A binder for this site on a DUF3842 family protein from Holdemania must handle both signs of charge. Basic and acidic side chains lie near a nonpolar patch, and covering a charge without giving it a partner generally costs energy. The binder is an antibody Fv. Its structures and the binding effects described here, however plausible, are computed rather than measured.

Target: MKKDAPLVVVIDGQGGMIGRKLCDQLLEGKPDLSLLALGTNSAATSAMLKGKAKQGATGENPVLVAARRAAVIAGPASIVVADSMLGEITPKMASAIGQSEAEKVLIPLNRCGILIAGVQDCPVDELIEKAAAMILKLIA

Starting design: VH: QVQLVESGAEVKKPGSSVKVSCKASGGLKRFSVYSWVRQAPGRGLEWMGRFLPSRGTANYAQNFPGRVTITADKSTSTVYMELRSLTSDDTAVYYCARSIQPSELTVWGQGTMVTVSS VL: AIRMTQSPSTLSASVGDRVTITCRASQTIDIFLAWYQQKPGKAPKLLIYDATTLQSGVPSRFSGSGSGTEFTLTISSLQPDDFATYYCQQFDSDRRFTFGQGTRLEIK

Folding the sequences together gives this model.
């Protein structure tokens, strides 16, 4: 593994399916990508690791540590909102993600008190594809 | 593989400024961070500041208030460090260094000796 | 700013000895500590990052340990090539790097 490769961190919660699909598309586009899959709960982490992602961790502190190292942080937009995902995103997690020097590539879902102006009504899979393409372009 | 090549040694008078350059042979990488570290003769390492190409910004150590400016020119793949209001205490070797991860400096330039004397 | 204090300032040891250098941070830095080796007239060389992870190409006799505020660099069997000055370094949440003052390792 290249030490100088930019680290992409994918964060997801609840069932982990958005994170799973994003990780899979990233690794399809760049199989040697430096990628870390972080779940707010063990089910989300397990879902991502059943796909192409090979490294993952669960919980608050892995997010805090990884946010300091990441070149890109990606996931549902709720990962930057404190107490989102039924409290799975803690205030510390949201702060660490937002304050990170990483580029944030967020999938704009209008859910759970989060409304994003200007987002067209797109299938979730299309938004994930756009996020993956954006990330791959950033790290090229 | 990135190599960092710094400009040549300089002799300066007190009160003047110096601008040291550091050329990155593979270009300025978007997610790399470029630091300047100095070392006075017989002394330890002192971090001065860094430049982030991804944000186009720099941040600085607190012990150089207002005296250091770090800039970059992407077209020439070069990072610059300017130190103003020089005194003899600024006599040192000035290194540029590169990191992708904020906790370590993996690639270092050869160092530039700056001597401040009348 | 976070202060990094190394001990000892100078250490003399024989080839084959186990040596330990300590670095203390004035506040927690979690695992974000690196160790460097510097030989006279040369730029520093990264040995260890993230407190415990050995940089590629560094001999396995070097190891790091610690987290939070106290960290150690250990050389399990000192070799003649290990004569150098060693620095610890942190990168804190306000995005500033701080080096320890250095430890000069002299081989008897």

HC and LC mark the binder's heavy and light chains, each numbered sequentially. Residues without either label belong to the target.

## Variant 1

Problem: What do HC Arg50 to Ser, HC Pro102 to Arg and LC Phe32 to His do to the starting design?

Solution: The variant ranks far worse, with no reliable pose. Originally, HC Arg50 pairs with Glu101, LC Phe32 lies against Val65, Arg68 and Arg69, and HC Pro102 grazes those arginines. Losing a salt bridge and adding positive charge near arginines could both hurt.

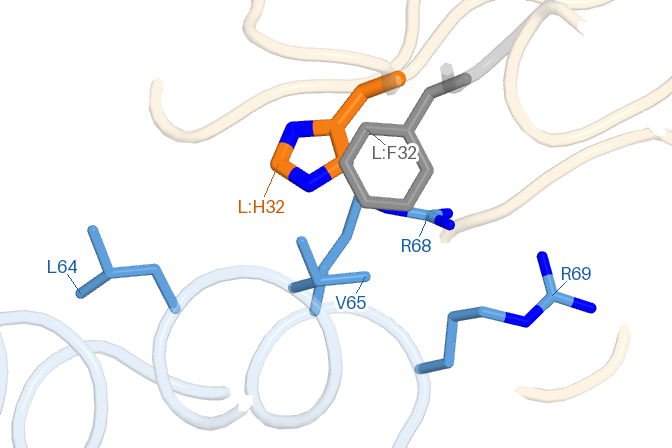
LC Phe32 to His beside target Val65, Arg68 and Arg69, with the old side chain gray, the new one orange and the target blue. Each close-up shows one of several predicted models, with close polar atoms joined by dashes; the discussion ignores those that don't recur across predictions.

## Variant 2

Problem: How does HC Arg30 to Asn fare with LC Asp30 to Thr?

Solution: Predicted binding weakens sharply, and the placement is uncertain. Neutral asparagine cannot reproduce the salt bridge from HC Arg30 to Glu103. That is the likelier loss, since LC Asp30 only brushes Asn61 and Val65.

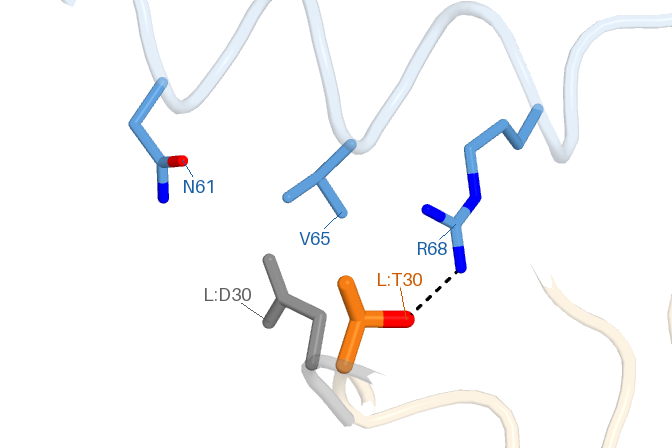
LC Asp30 to Thr near target Asn61, Val65 and Arg68.

## Variant 3

Problem: What follows from HC Phe31 to Val and HC Gln101 to Lys?

Solution: This pair ranks worse and yields no trustworthy pose. HC Phe31 covers Pro6, Ala71, Glu103, Leu138 and Ile139, a largely nonpolar patch that valine may underfill. HC Gln101 sits near Lys3 and Arg69, which could repel a lysine.

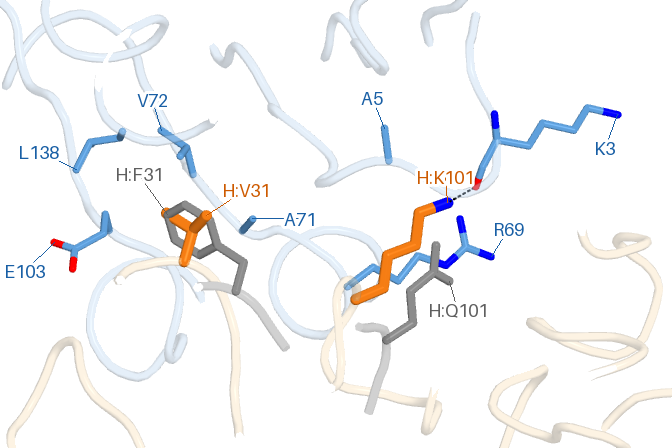
HC Phe31 to Val and HC Gln101 to Lys, with target Lys3, Arg69, Ala71 and Leu138.

## Variant 4

Problem: What about HC Arg50 to Ser, HC Ser54 to Asn and LC Phe32 to Tyr?

Solution: They are predicted to weaken binding greatly, leaving the pose unresolved. LC position 32 stays aromatic, and HC Ser54 hardly reaches Glu103. Removing the bridge from HC Arg50 to Glu101 is therefore a suspect again, though it is never tested alone.

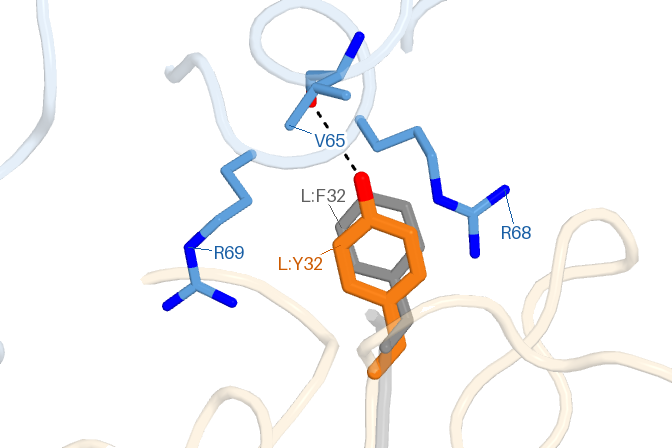
LC Phe32 to Tyr beside target Val65, Arg68 and Arg69.

## Variant 5

Problem: How do HC Phe31 to Tyr and LC Arg95 to Lys compare with the start?

Solution: The variant ranks better and becomes the running best, carrying both mutations forward. HC Tyr31 rests on just Pro6 and Ile139. LC Lys95 keeps a hydrogen bond to the Gln99 backbone and contact with Glu101, but loses the salt bridge there. HC Arg55 also loses its bond to the Ala102 backbone. These reduced contacts do not explain the gain.

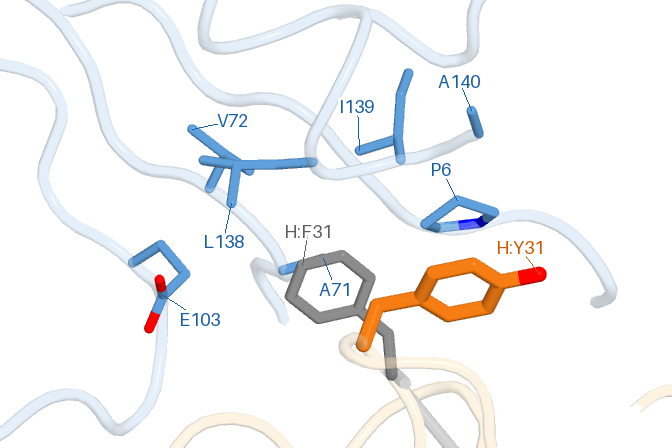
HC Phe31 to Tyr among target Pro6, Ala71, Leu138 and Ile139.

## Variant 6

Problem: What happens with HC Tyr31 to Lys and HC Leu52 to Phe?

Solution: The ranking is far worse than the running best, and no dependable pose emerges. Lysine brings charge to the nonpolar Pro6 and Ile139, while phenylalanine may crowd Glu101, which HC Leu52 touches.

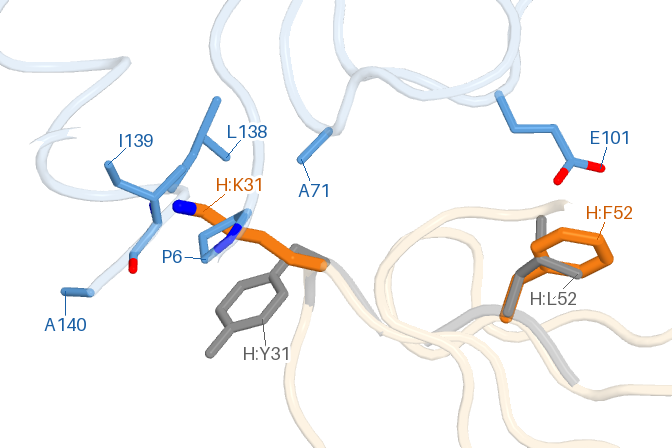
HC Tyr31 to Lys and HC Leu52 to Phe, overlaid on the earlier pose, near target Pro6, Glu101 and Ile139.

## Variant 7

Problem: What does HC Leu52 to Arg do alone?

Solution: It is predicted to weaken binding. HC Arg52 keeps the leucine's contact with Glu101 and adds a salt bridge and a bond to its backbone. HC Pro102 now touches Glu101 too, and LC Lys95 pairs with it. The added contacts leave the decline unexplained, though positive charge may be overcrowded, with HC Arg50 and HC Arg55 already there.

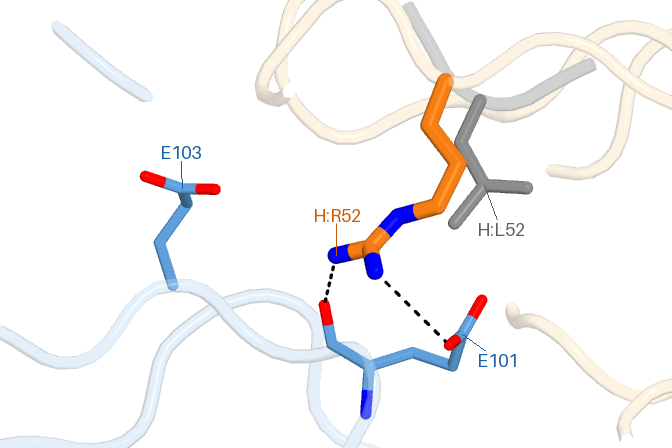
HC Leu52 to Arg beside target Glu101 and Glu103.

## Variant 8

Problem: How does HC Arg55 to His combine with LC Asp50 to Trp?

Solution: Together they rank far worse, without a credible pose. HC Arg55 lies on Glu101 and bonds to the Ser100 backbone, which shorter histidine may not reach. Tryptophan cannot replace the salt bridge from LC Asp50 to Arg69. Any relief of repulsion between HC Arg55 and Lys104 seems insufficient.

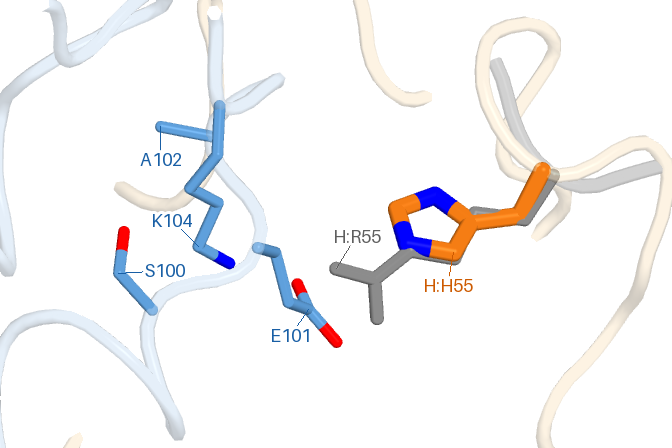
HC Arg55 to His near target Ser100, Glu101 and Lys104.

## Variant 9

Problem: Where do HC Arg30 to Tyr, HC Tyr31 to His and LC Phe91 to Leu leave the design?

Solution: Modelled binding is much weaker, and the pose is doubtful. The charge that HC Arg30 offers Glu103 disappears again, and histidine presents a smaller, more polar ring to Pro6 and Ile139. LC Phe91 bonds to Arg68 through its own backbone, which leucine could in principle preserve.

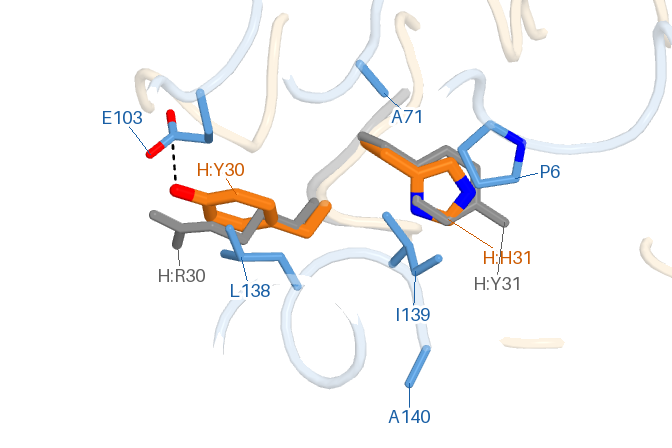
HC Arg30 to Tyr and HC Tyr31 to His near target Pro6, Glu103, Leu138 and Ile139.

## Variant 10

Problem: What is the effect of LC Asp50 to Gly, LC Leu54 to Phe and LC Asp92 to Leu?

Solution: The variant ranks far worse and cannot be placed reliably. LC Asp50 pairs with Arg69 and LC Asp92 skirts Arg68, so removing these acids probably suits the basic helix poorly. LC Leu54 meets Lys3 through its own backbone, making that swap harder to judge.

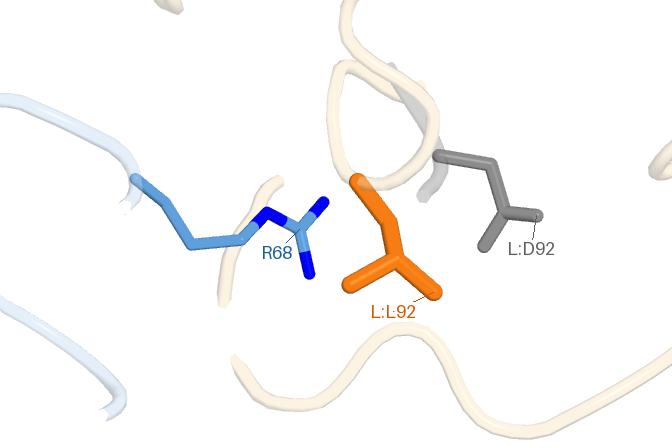
LC Asp92 to Leu, overlaid on the earlier pose, near target Arg68.

## Variant 11

Problem: How do HC Tyr31 to Ile and LC Phe32 to Glu perform?

Solution: Binding is predicted to weaken. HC Ile31 reaches Glu103 and Leu138 as well as Pro6 and Ile139, and LC Glu32 replaces ring packing on Arg68 with a salt bridge. However, LC Phe91 loses its backbone bond to Arg68, and HC Ile100 leaves Ala5. The new contacts may not compensate for the lost aromatic surfaces.

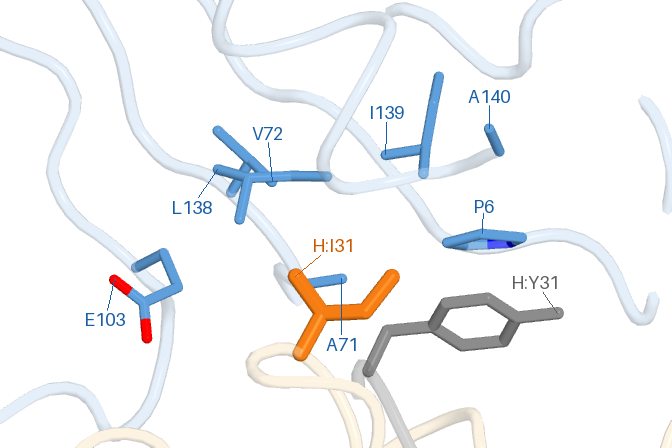
HC Tyr31 to Ile among target Pro6, Glu103, Leu138 and Ile139.

## Variant 12

Problem: What comes of HC Ser103 to Asp, in CDR-H3?

Solution: It is predicted to strengthen binding and joins the running best. The serine has no lasting target contact, whereas HC Asp103 forms salt bridges with Arg68 and Arg69. HC Gln101 also settles against Lys3 and bonds to the Lys2 backbone, while LC Lys95 releases Gln99. This lone mutation earns the credit, probably by supplying negative charge to a basic cluster.

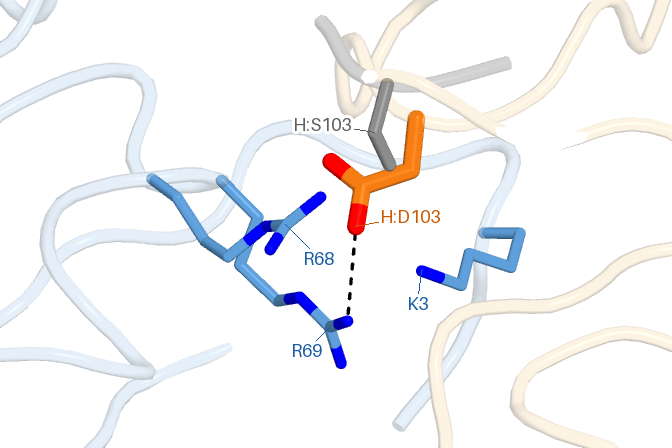
HC Ser103 to Asp near target Lys3, Arg68 and Arg69.

## Variant 13

Problem: What results from HC Pro53 to Leu, HC Thr106 to Leu and LC Lys95 to Tyr?

Solution: The variant ranks better, and all three mutations carry forward. LC Tyr95 keeps contact with Glu101, bonds to its backbone and also lies against Arg68. HC Leu106 meets Asp4, where threonine only grazed Lys3. HC position 53 stays off the target. HC Asp103 trades Arg68 for Lys3, which LC Asp50 now pairs with too. Broader packing may help, but no mutation is isolated.

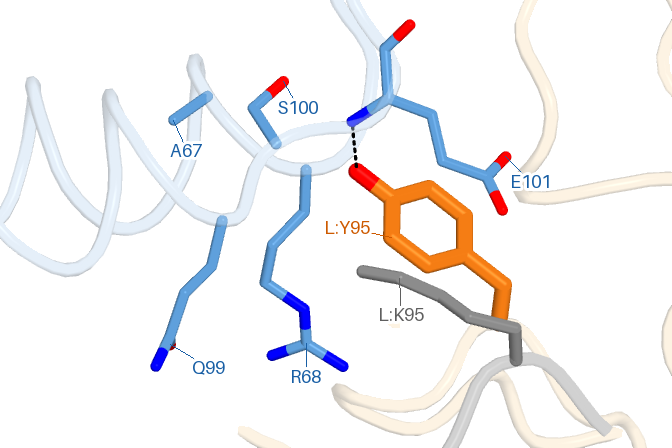
LC Lys95 to Tyr near target Arg68, Gln99 and Glu101.

## Variant 14

Problem: How does HC Tyr31 to Val fare alongside LC Asp30 to Ser?

Solution: Predicted binding drops steeply. HC Val31 keeps Pro6 but exchanges Ile139 for Ala71, suggesting that it is too short to span the patch. LC position 30 goes from no steady contact to skimming Val65, although its lost charge could also matter.

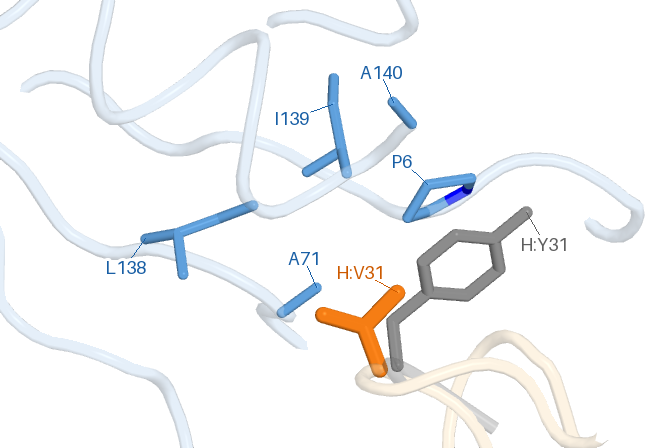
HC Tyr31 to Val near target Pro6, Ala71 and Ile139.

## Variant 15

Problem: What do HC Tyr31 to Phe, LC Phe32 to Thr and LC Phe91 to Val change?

Solution: The result ranks worse. HC Phe31 covers more of its patch than tyrosine, but the smaller LC residues scarcely reach the helix. Packing by LC Phe32 on Val65, Arg68 and Arg69 largely disappears, as does the hold of LC Phe91 on Arg68. HC Asp103 also loses Lys3. Uncovering the helix plausibly outweighs any gain.

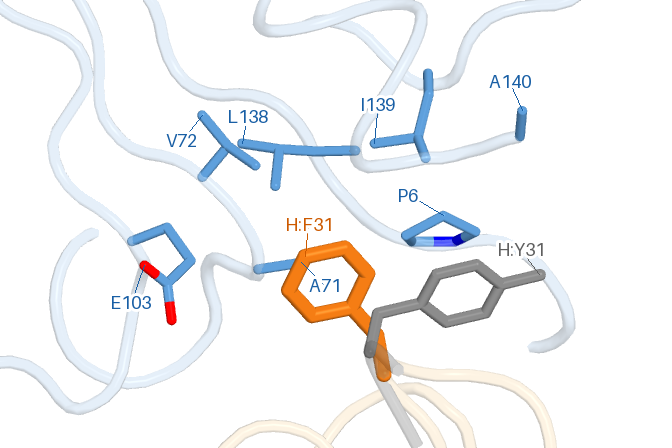
HC Tyr31 to Phe among target Pro6, Val72, Leu138 and Ile139.

## Variant 16

Problem: What happens with HC Glu104 to Asp and HC Leu106 to Phe?

Solution: These rank far worse. HC position 104 still pairs with Lys3, and HC position 106 still touches Asp4, so the direct contacts explain little. Elsewhere, LC Phe32 loses Arg69 and LC Asp50 loses Lys3. The shorter acid or bulkier ring may disturb the neighboring fit.

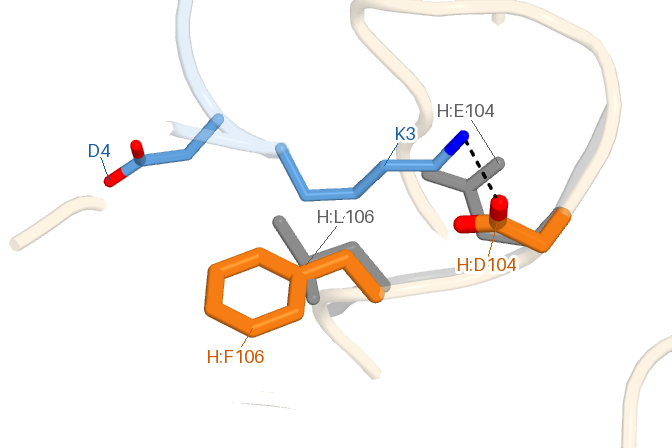
HC Glu104 to Asp and HC Leu106 to Phe beside target Lys3 and Asp4.

## Variant 17

Problem: How does HC Leu52 to Arg behave now, with LC Ile31 to Thr?

Solution: The pair is predicted to strengthen binding, and both are kept. HC Arg52 adds a salt bridge with Glu101 and this time bonds to the Ala70 backbone. LC position 31 remains marginal to Arg69, and LC Phe91 stops packing against Arg68. Unlike in variant 7, LC position 95 is neutral, which may ease charge crowding. Other background changes or LC Thr31 could also account for the reversal.

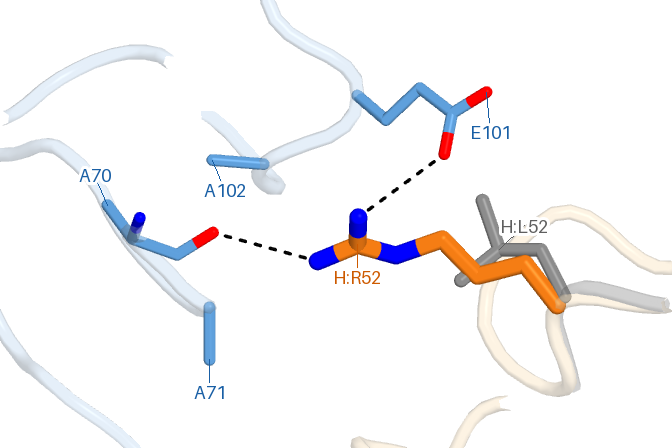
HC Leu52 to Arg near target Ala70 and Glu101.

## The resulting design

Variant 17 is the overall best, ranking far better than the start with a confidently modelled interface. It carries HC Tyr31, HC Arg52, HC Leu53, HC Asp103, HC Leu106, LC Thr31 and LC Tyr95.

Final design: VH: QVQLVESGAEVKKPGSSVKVSCKASGGLKRYSVYSWVRQAPGRGLEWMGRFRLSRGTANYAQNFPGRVTITADKSTSTVYMELRSLTSDDTAVYYCARSIQPDELLVWGQGTMVTVSS VL: AIRMTQSPSTLSASVGDRVTITCRASQTIDTFLAWYQQKPGKAPKLLIYDATTLQSGVPSRFSGSGSGTEFTLTISSLQPDDFATYYCQQFDSDYRFTFGQGTRLEIK

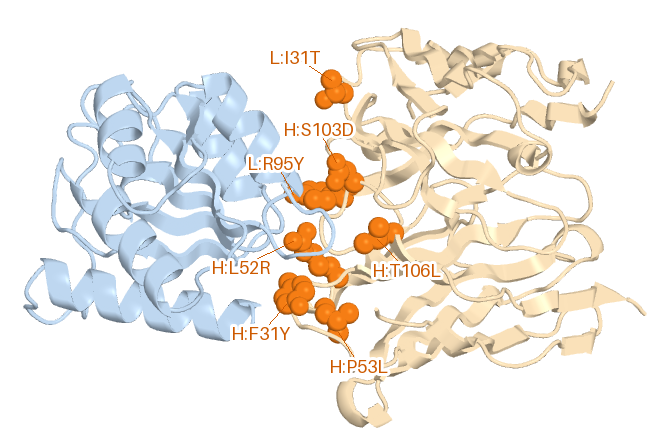
The final complex, with the target pale blue, the binder pale orange and side chains differing from the start as orange spheres.

## What this target wants

The predictions favor acids facing Lys3 and Arg69, at HC positions 103 and 104 and LC position 50, with HC Asp103 the best supported. They favor arginines at HC positions 30 and 50 for Glu103 and Glu101, supported by HC Arg55. Arginine at HC position 52 depends on context.

Aromatic side chains complete the preferred interface: HC Tyr31 on Pro6 and Ile139, LC Phe32 on Val65, Arg68 and Arg69, and LC Tyr95 between Arg68 and Glu101. HC Ile100, HC Gln101 and HC Leu106 cover the N-terminal stretch.

Although most evidence comes from combined mutations, the predictions argue against shrinking those rings, removing established charge partners, placing positive residues beside the basic cluster, or crowding Glu101 with positive charge. An extra salt bridge does not guarantee stronger predicted binding.